Nanobody variants against a MerR family regulator

The target was a MerR family transcriptional regulator from Actinomycetes, possibly just one domain of the protein. The binding site was mostly helical, with small and aliphatic residues lying beside a cluster of glutamates.

Target sequence: MTERGEELGVYAISVVAQLVGTGQQNIRLYERKGLLTPDRTAGGTRQYSNADLAVLQRIGELLEEGLNLAGVAKVLELEAVNARLQGELSRLRSRRT

Starting nanobody (VHH, 119 residues): QVQLQESGGGLVQPGGSLRLSCAASGFTFSTRRMYWVRQAPEKGLEWVSTIKSKSGSTYYKDSVKGRFTVSRDNAKNTLYLQMNSLKPEDAAQYYCARIGYGGEIESYRGQGTQVTVSS

Structure prediction before any mutation:
């Protein structure tokens, strides 16, 4: 439970909608547009991880700044690349000692 | 550089109250959504509340609704969590958070502040 929380589905869509302050229909739209891919239970019910919640919160922020969904998708892509590169830089710096 | 520093945790009896604070620096606080999350021993990170930047709308997990109140003071770059009617199950390390690049929560949270509820 504890060591797998970030990537495992732990929330139902109704809980996510409540925590993010976004309607369930919008969350489904974001999934259809490829902005996130939640896991599913054996019965086919969507489950959202802590990582999915974080992405949904970022989507909300970007929409509030005036981007359309195409712009949101591009910013999310660029931010993910930036995060990966920052992580690689940090690892290289720590190995110099 | 983004910094978040939580304070206000402590030991309280069941039914007691605590007010957590989070001092933010290194980013434009007033334009960002802010979150409280918590982690109990041997448990995963759990989202507690959200406050939007512009509308100030607040959102909570069901088990804390009516007991917890999130608020912000954009002039002081400070986030607050008022916790009333505390229960043993609320005991955890509490973190304020901002979502980072690519939607990463772990990159932009502080050291946390411990809340202990004992009978």
């Amino acid at each position: 439970m504890t060591e797998r929380g970030e990537e495992l589905g732990v929330y139902a869509i109704s809980v996510v909608a409540q925590l993010v302050g976004t309607g369930q229909q919008n969350i489904r739209l974001y999934e259809r547009k490829g902005l996130l891919t939640p896991d599913r239970t054996a019965g086919g019910t969507r489950q959202y991880s802590n990582a999915d919640l974080a992405v949904l919160q970022r989507i909300g922020e970007l929409l509030e700044e005036g981007l359309n969904l195409a712009g949101v998708a591009k910013v999310l892509e660029l931010e993910a690349v930036n995060a990966r590169l920052q992580g690689e830089l940090s690892r290289l710096r720590s190995r110099r000692t | 550089q983004v910094q978040l520093q939580e304070s206000g945790g402590g030991l309280v009896q069941p039914g007691g109250s605590l007010r957590l604070s989070c001092a933010a620096s290194g980013f434009t606080f007033s334009t960002r959504r802010m979150y409280w999350v918590r982690q109990a021993p041997e448990k995963g990170l759990e989202w507690v509340s959200t406050i939007k930047s512009k509308s100030g709308s607040t959102y909570y997990k069901d088990s804390v609704k009516g007991r917890f109140t999130v608020s912000r003071d954009n002039a002081k770059n400070t986030l607050y969590l008022q916790m009333n009617s505390l229960k043993p199950e609320d005991a955890a390390q509490y973190y304020c958070a901002r979502i980072g690049y690519g939607g990463e929560i772990e990159s932009y949270r502080g050291q946390g502040t411990q809340v202990t509820v004992s009978s």

All structures and binding effects here were computed rather than measured, and they may be mistaken. Residues were numbered sequentially along each chain, not by an antibody scheme. Each mutant was made from the best design so far, the incumbent, and compared with it.

In the starting model, binder Arg32 in CDR1 formed a salt bridge with target Glu61, while binder Arg33 and Lys52 paired with target Glu64. Framework Trp47 lay against target Leu19, Leu53, Ala54 and Gln57, and Ile99 in CDR3 met target Ala54 and Arg58.

Per the model, R33F in CDR1 probably boosted affinity greatly. Besides its salt bridge, the arginine had hydrogen bonded to target Gln57 and the Val20 backbone. Phenylalanine gave up those bonds and lay across target Gln57, Gly60, Glu61 and Glu64, keeping a backbone hydrogen bond to Glu61. The pose shifted, and binder Lys52 lost its salt bridge. Glycine leaves a shallow hollow on a helix, and the one at target Gly60 plausibly suited a flat ring better than a flexible, charged side chain. This mutant became the incumbent.

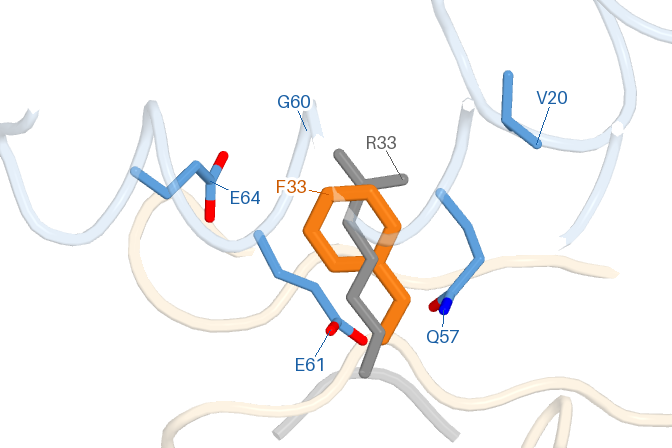
R33F, with the old side chain in gray, the new one in orange, and target Val20, Gln57, Gly60, Glu61 and Glu64 in blue. Each close-up shows one of several predicted models, with close polar atoms joined by dashes; the text follows the consensus of the predictions, so the two can differ.

The modeled complex suggested that S55H in CDR2 loosened binding sharply relative to the incumbent. Serine had hydrogen bonded to target Glu64 through both backbone and hydroxyl, whereas histidine found no lasting contact. The binder moved, and its Lys52 no longer rested against target Gly21 and Glu64. A short hydroxyl side chain apparently fitted this carboxylate in a way the larger ring could not. Ser55 was kept.

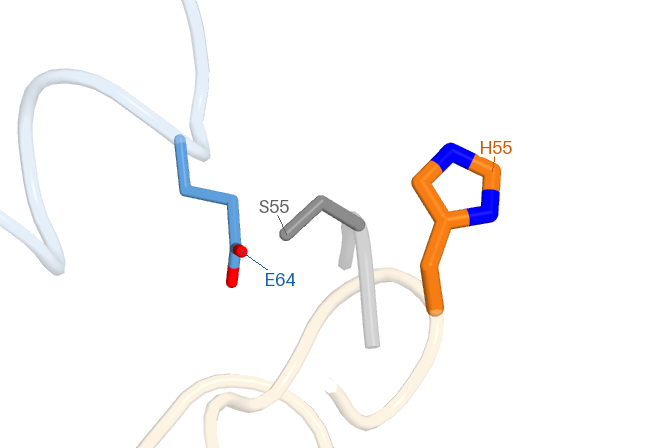
S55H beside target Glu64.

When F33T+I105V was introduced, the predicted complex was far weaker. Binder Phe33 had covered the patch around target Gly60, and Ile105 in CDR3 had touched target Met1. The mutant could not be placed reliably, so there were no new contacts to read. Loss of the ring seemed the likelier cause, although the pair did not separate the two mutations. Neither was retained.

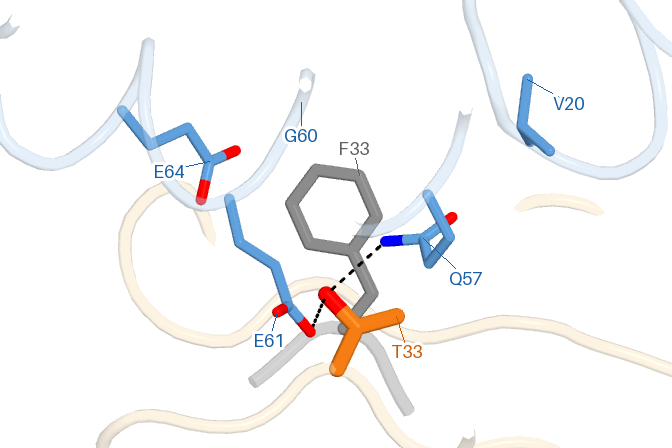
F33T with target Val20, Gln57, Gly60, Glu61 and Glu64.

For predicted binding, R32Y+E104L was strongly detrimental. Binder Arg32 had formed a salt bridge with target Glu61, despite the nearby positive charge of target Arg58. Tyrosine only grazed those two residues. In CDR3, Glu104 had made no stable contact, and leucine merely brushed target Leu53 in the shifted pose. The lost charge pair may have mattered, but neither mutation was tested alone. The incumbent stood.

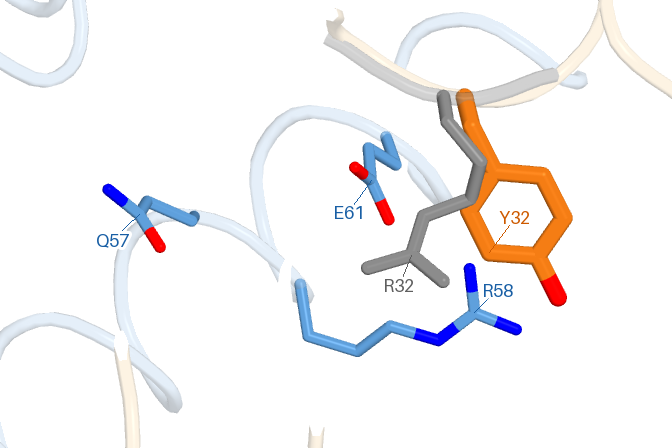
R32Y near target Gln57, Arg58 and Glu61.

The G100L form was predicted to bind better than the incumbent. This CDR3 glycine had scarcely reached target Ala54. Leucine packed against target Leu19 and Leu53, and its backbone hydrogen bonded to Gln57. As the pose adjusted, binder Tyr35 also bonded to target Gln57, while binder Ile99 lost its packing on target Leu53, Ala54 and Gln57. Covering two leucines with another nonpolar side chain offered a reasonable explanation for the gain. G100L was carried forward with R33F.

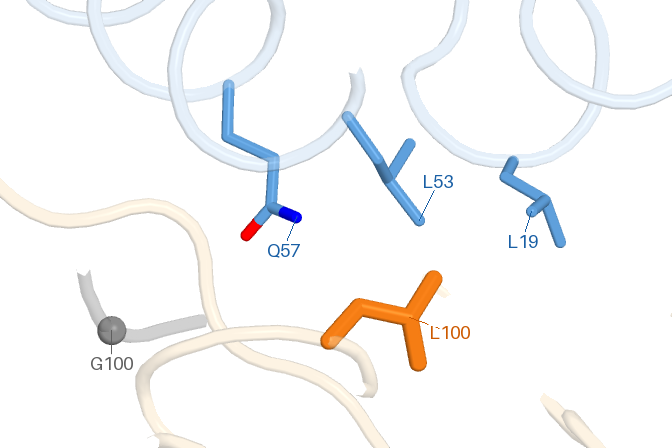
G100L with target Leu19, Leu53 and Gln57, the old binder laid onto the new pose.

Bearing G103P+I105L, the binder was expected to hold the target with about unchanged strength. Neither CDR3 position had a steady contact before or after, which fitted the result. Framework Glu46 came near the like charge of target Glu3 without an evident net cost. The pair was not adopted.

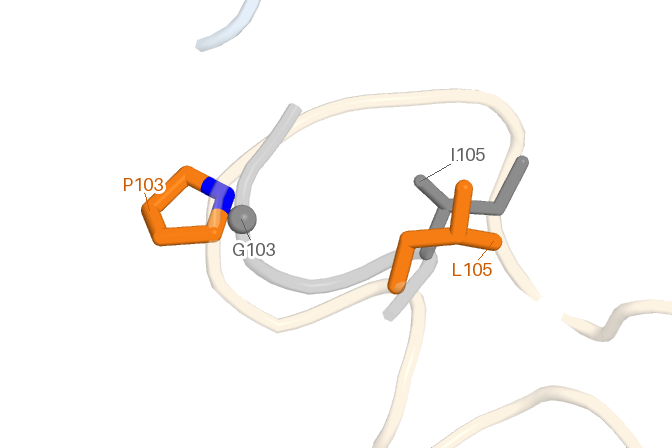
G103P+I105L, with no target residue close enough to be drawn.

Per the model, R32K+L100G probably did little to affinity. Lysine stayed near target Arg58 but lost the salt bridge to Glu61, and the return to glycine removed the packing on target Leu19 and Leu53. In the shifted pose, binder Phe33 and Ile99 regained target Gln57 and Leu53, respectively, and binder Asp62 bonded to target Gln18. These gains may have offset the losses, so neither the salt bridge nor the leucine looked indispensable. The incumbent kept Arg32 and Leu100.

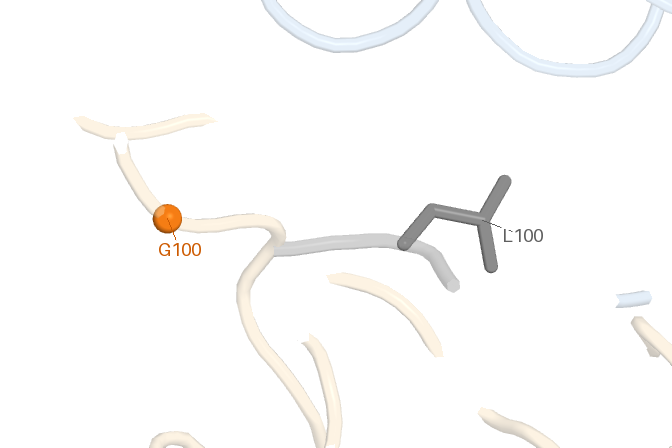
L100G, with the old binder laid onto the new pose and no target residue near enough to draw.

The modeled complex suggested that S53Y in CDR2 loosened binding by a wide margin. Serine had held target Glu64 with backbone and side-chain hydrogen bonds. Tyrosine instead spread over target Glu61, Glu64 and Glu65, bonding to Glu65 and the Glu61 backbone. Binder Thr31 lost its contact with target Glu65, and binder Leu100 its bond to target Gln57. The ring's new contacts apparently could not repay those it displaced, so Ser53 stayed.

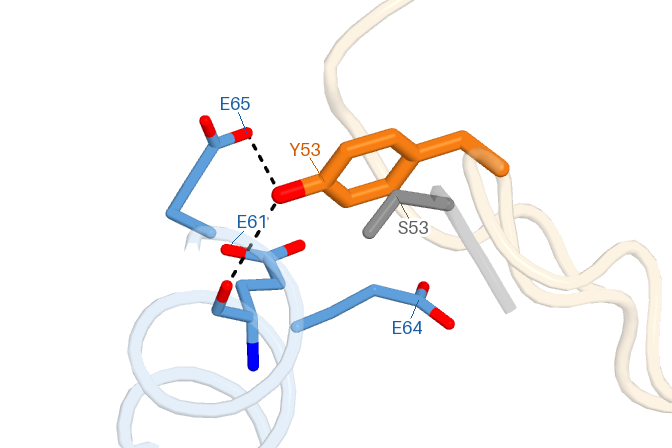
S53Y against target Glu61, Glu64 and Glu65.

When T31Y+Y101M was introduced, the computed binding was essentially no different. At CDR1 position 31, tyrosine leaned on target Glu65 as threonine had. In CDR3, methionine lost Tyr101's hydrogen bond and packing with target Glu6, but kept contact with Leu53 and added Asn50. Both positions seemed tolerant, though opposing effects could have cancelled. The incumbent was unchanged.

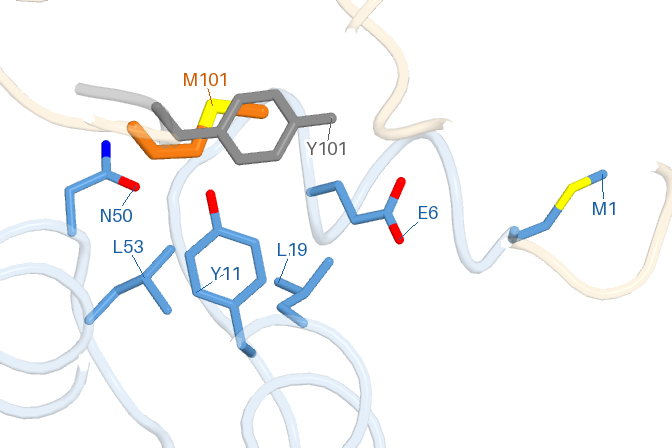
Y101M among target Met1, Glu6, Tyr11, Leu19, Asn50 and Leu53.

For modeled binding, I105L alone was neutral. Neither isomer engaged the target steadily from this CDR3 position, and a new contact between binder Tyr101 and target Asn50 brought no clear benefit. Ile105 remained.

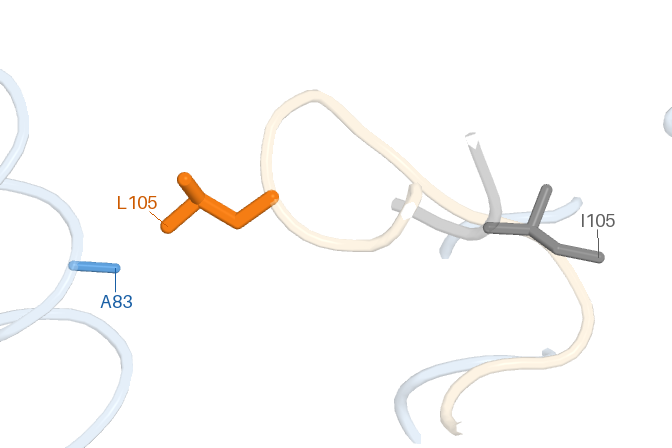
I105L with target Ala83, the old binder superposed on the new pose.

The F33R+S55Y form was predicted to perform far worse than the incumbent. Arginine recovered its salt bridge to target Glu64 and its bond to the Val20 backbone, but lost the ring's packing on Glu61 and Glu64. Tyrosine at binder position 55 made no lasting contact, and the hydrogen bonds from binder Ser55 and Lys54 to target Glu64 disappeared. Given the earlier single mutants at both positions, each mutation probably contributed. Both were dropped.

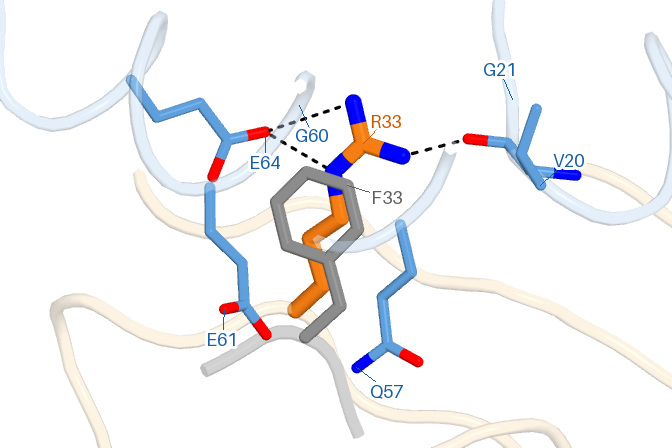
F33R with target Val20, Gly21, Gln57, Gly60, Glu61 and Glu64.

Bearing G103P+E106F, the binder was predicted to bind more strongly. Neither CDR3 position held a steady contact in either form, so direct contacts did not explain the gain. The pose shifted: binder Ile99 met target Ala54 and bonded through its backbone to Gln57, binder Asp62 bonded to target Gln18, and binder Leu100 left target Leu19 and Leu53. Stiffening the loop with proline or replacing a charge with a ring may have reshaped CDR3. G103P had earlier been part of a neutral pair, but E106F was never tested alone, so the credit stayed with the combination. This mutant became the incumbent.

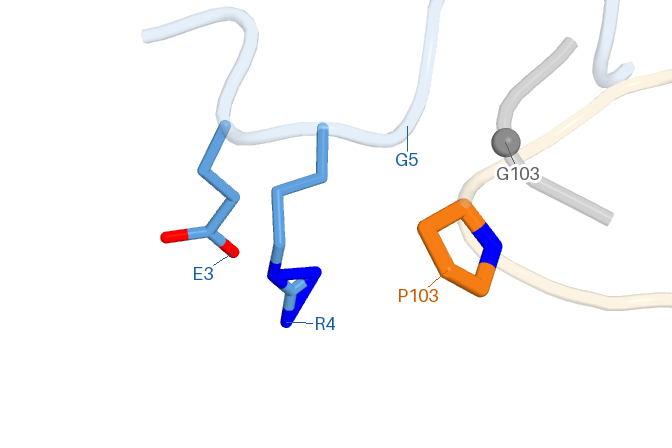
G103P near target Glu3, Arg4 and Gly5.

Per the model, R32N+S53Y probably lowered affinity steeply. Asparagine hardly reached target Glu61, arginine's former salt-bridge partner. Tyrosine again traded the serine's bonds to target Glu64 for contacts with Glu61 and Glu65, and binder Phe33 lost its backbone bond to target Glu61. S53Y had been very costly alone and might have accounted for much of this loss. The pair was set aside.

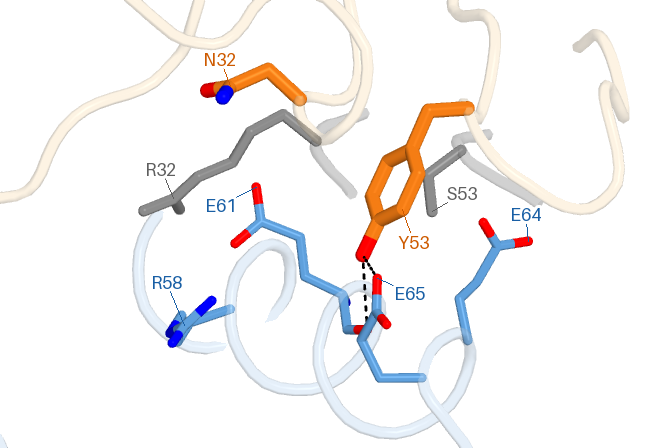
R32N+S53Y with target Arg58, Glu61, Glu64 and Glu65.

The modeling suggested that F33V loosened binding severely. Phenylalanine had spanned target Gly60, Glu61 and Glu64, and with valine no trustworthy pose emerged. Nonpolar character alone therefore seemed insufficient, perhaps because a short, branched side chain could not cover the same surface. Phe33 was retained.

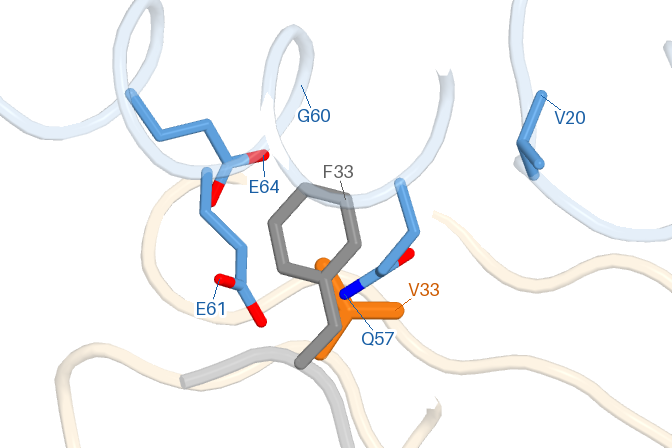
F33V beside target Val20, Gln57, Gly60, Glu61 and Glu64.

When R32F+S55G was introduced, the predicted complex was weaker. Phenylalanine rested on target Glu61 but could not pair with its charge. Glycine lost the serine's hydrogen bonds to target Glu64, and binder Lys54 stopped packing there as the pose moved. Either loss of polar contact could have been responsible. The incumbent held.

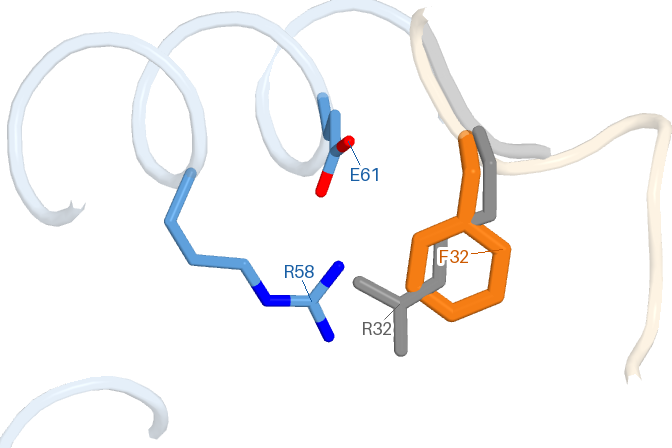
R32F near target Arg58 and Glu61.

For computed binding, F33N was highly detrimental. The ring that had covered target Gly60, Glu61 and Glu64 was gone, and the model found no dependable placement for the binder. A small polar amide seemed no better a substitute for that broad face than valine had been. The mutation was not kept.

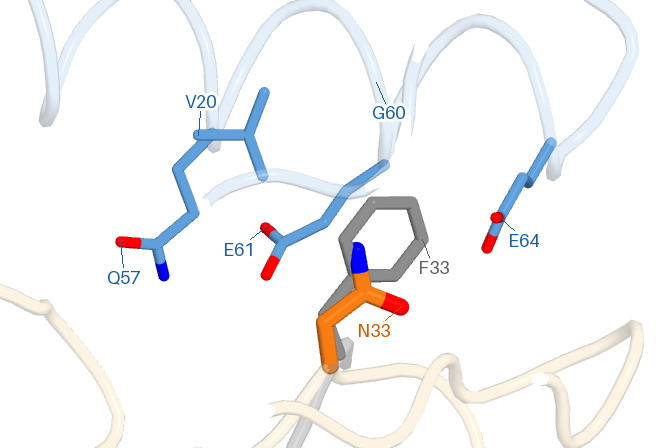
F33N with target Val20, Gln57, Gly60, Glu61 and Glu64.

The best design overall was R33F+G100L+G103P+E106F. It was predicted to bind far better than the start, and its interface was modeled with confidence.

Final sequence: QVQLQESGGGLVQPGGSLRLSCAASGFTFSTRFMYWVRQAPEKGLEWVSTIKSKSGSTYYKDSVKGRFTVSRDNAKNTLYLQMNSLKPEDAAQYYCARILYGPEIFSYRGQGTQVTVSS

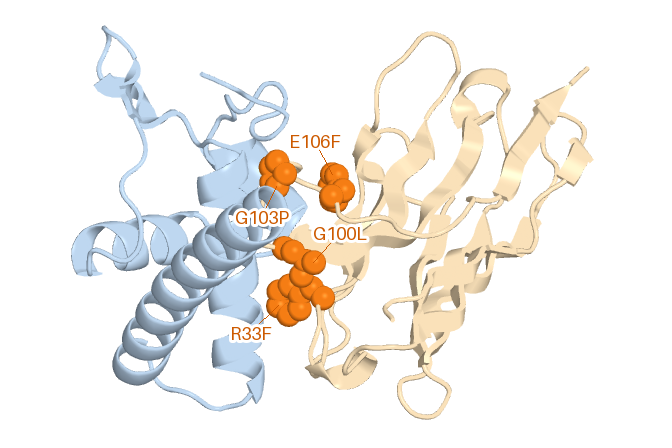
The whole final complex, with the target in pale blue, the binder in pale orange and the side chains that differ from the start as orange spheres.

Above all, the predictions favored phenylalanine at binder position 33, lying over target Gly60 and against Glu61 and Glu64. Next to it they favored small hydrogen-bond donors, with binder Ser53, Ser55 and the Lys54 backbone gathered around target Glu64. Arginine at binder position 32, facing target Glu61, was a reasonable choice, though every replacement came with a second mutation and the lysine mutant tied. Binder Tyr35, Trp47, Thr50, Lys52, Tyr59, Tyr60 and Asp62 covered the target's Gln18 to Gly21 stretch but were never varied.

In CDR3, the favored design placed nonpolar and aromatic side chains (Ile99, Tyr101 and Ile105) along the target helix from Asn50 to Arg58, with Pro103 and Phe106 together apparently helping indirectly. Leu100 helped when introduced, but its packing did not persist. The predictions argued against small or charged residues at binder position 33 and against bulky rings at 53 or 55, even where a ring added contacts of its own.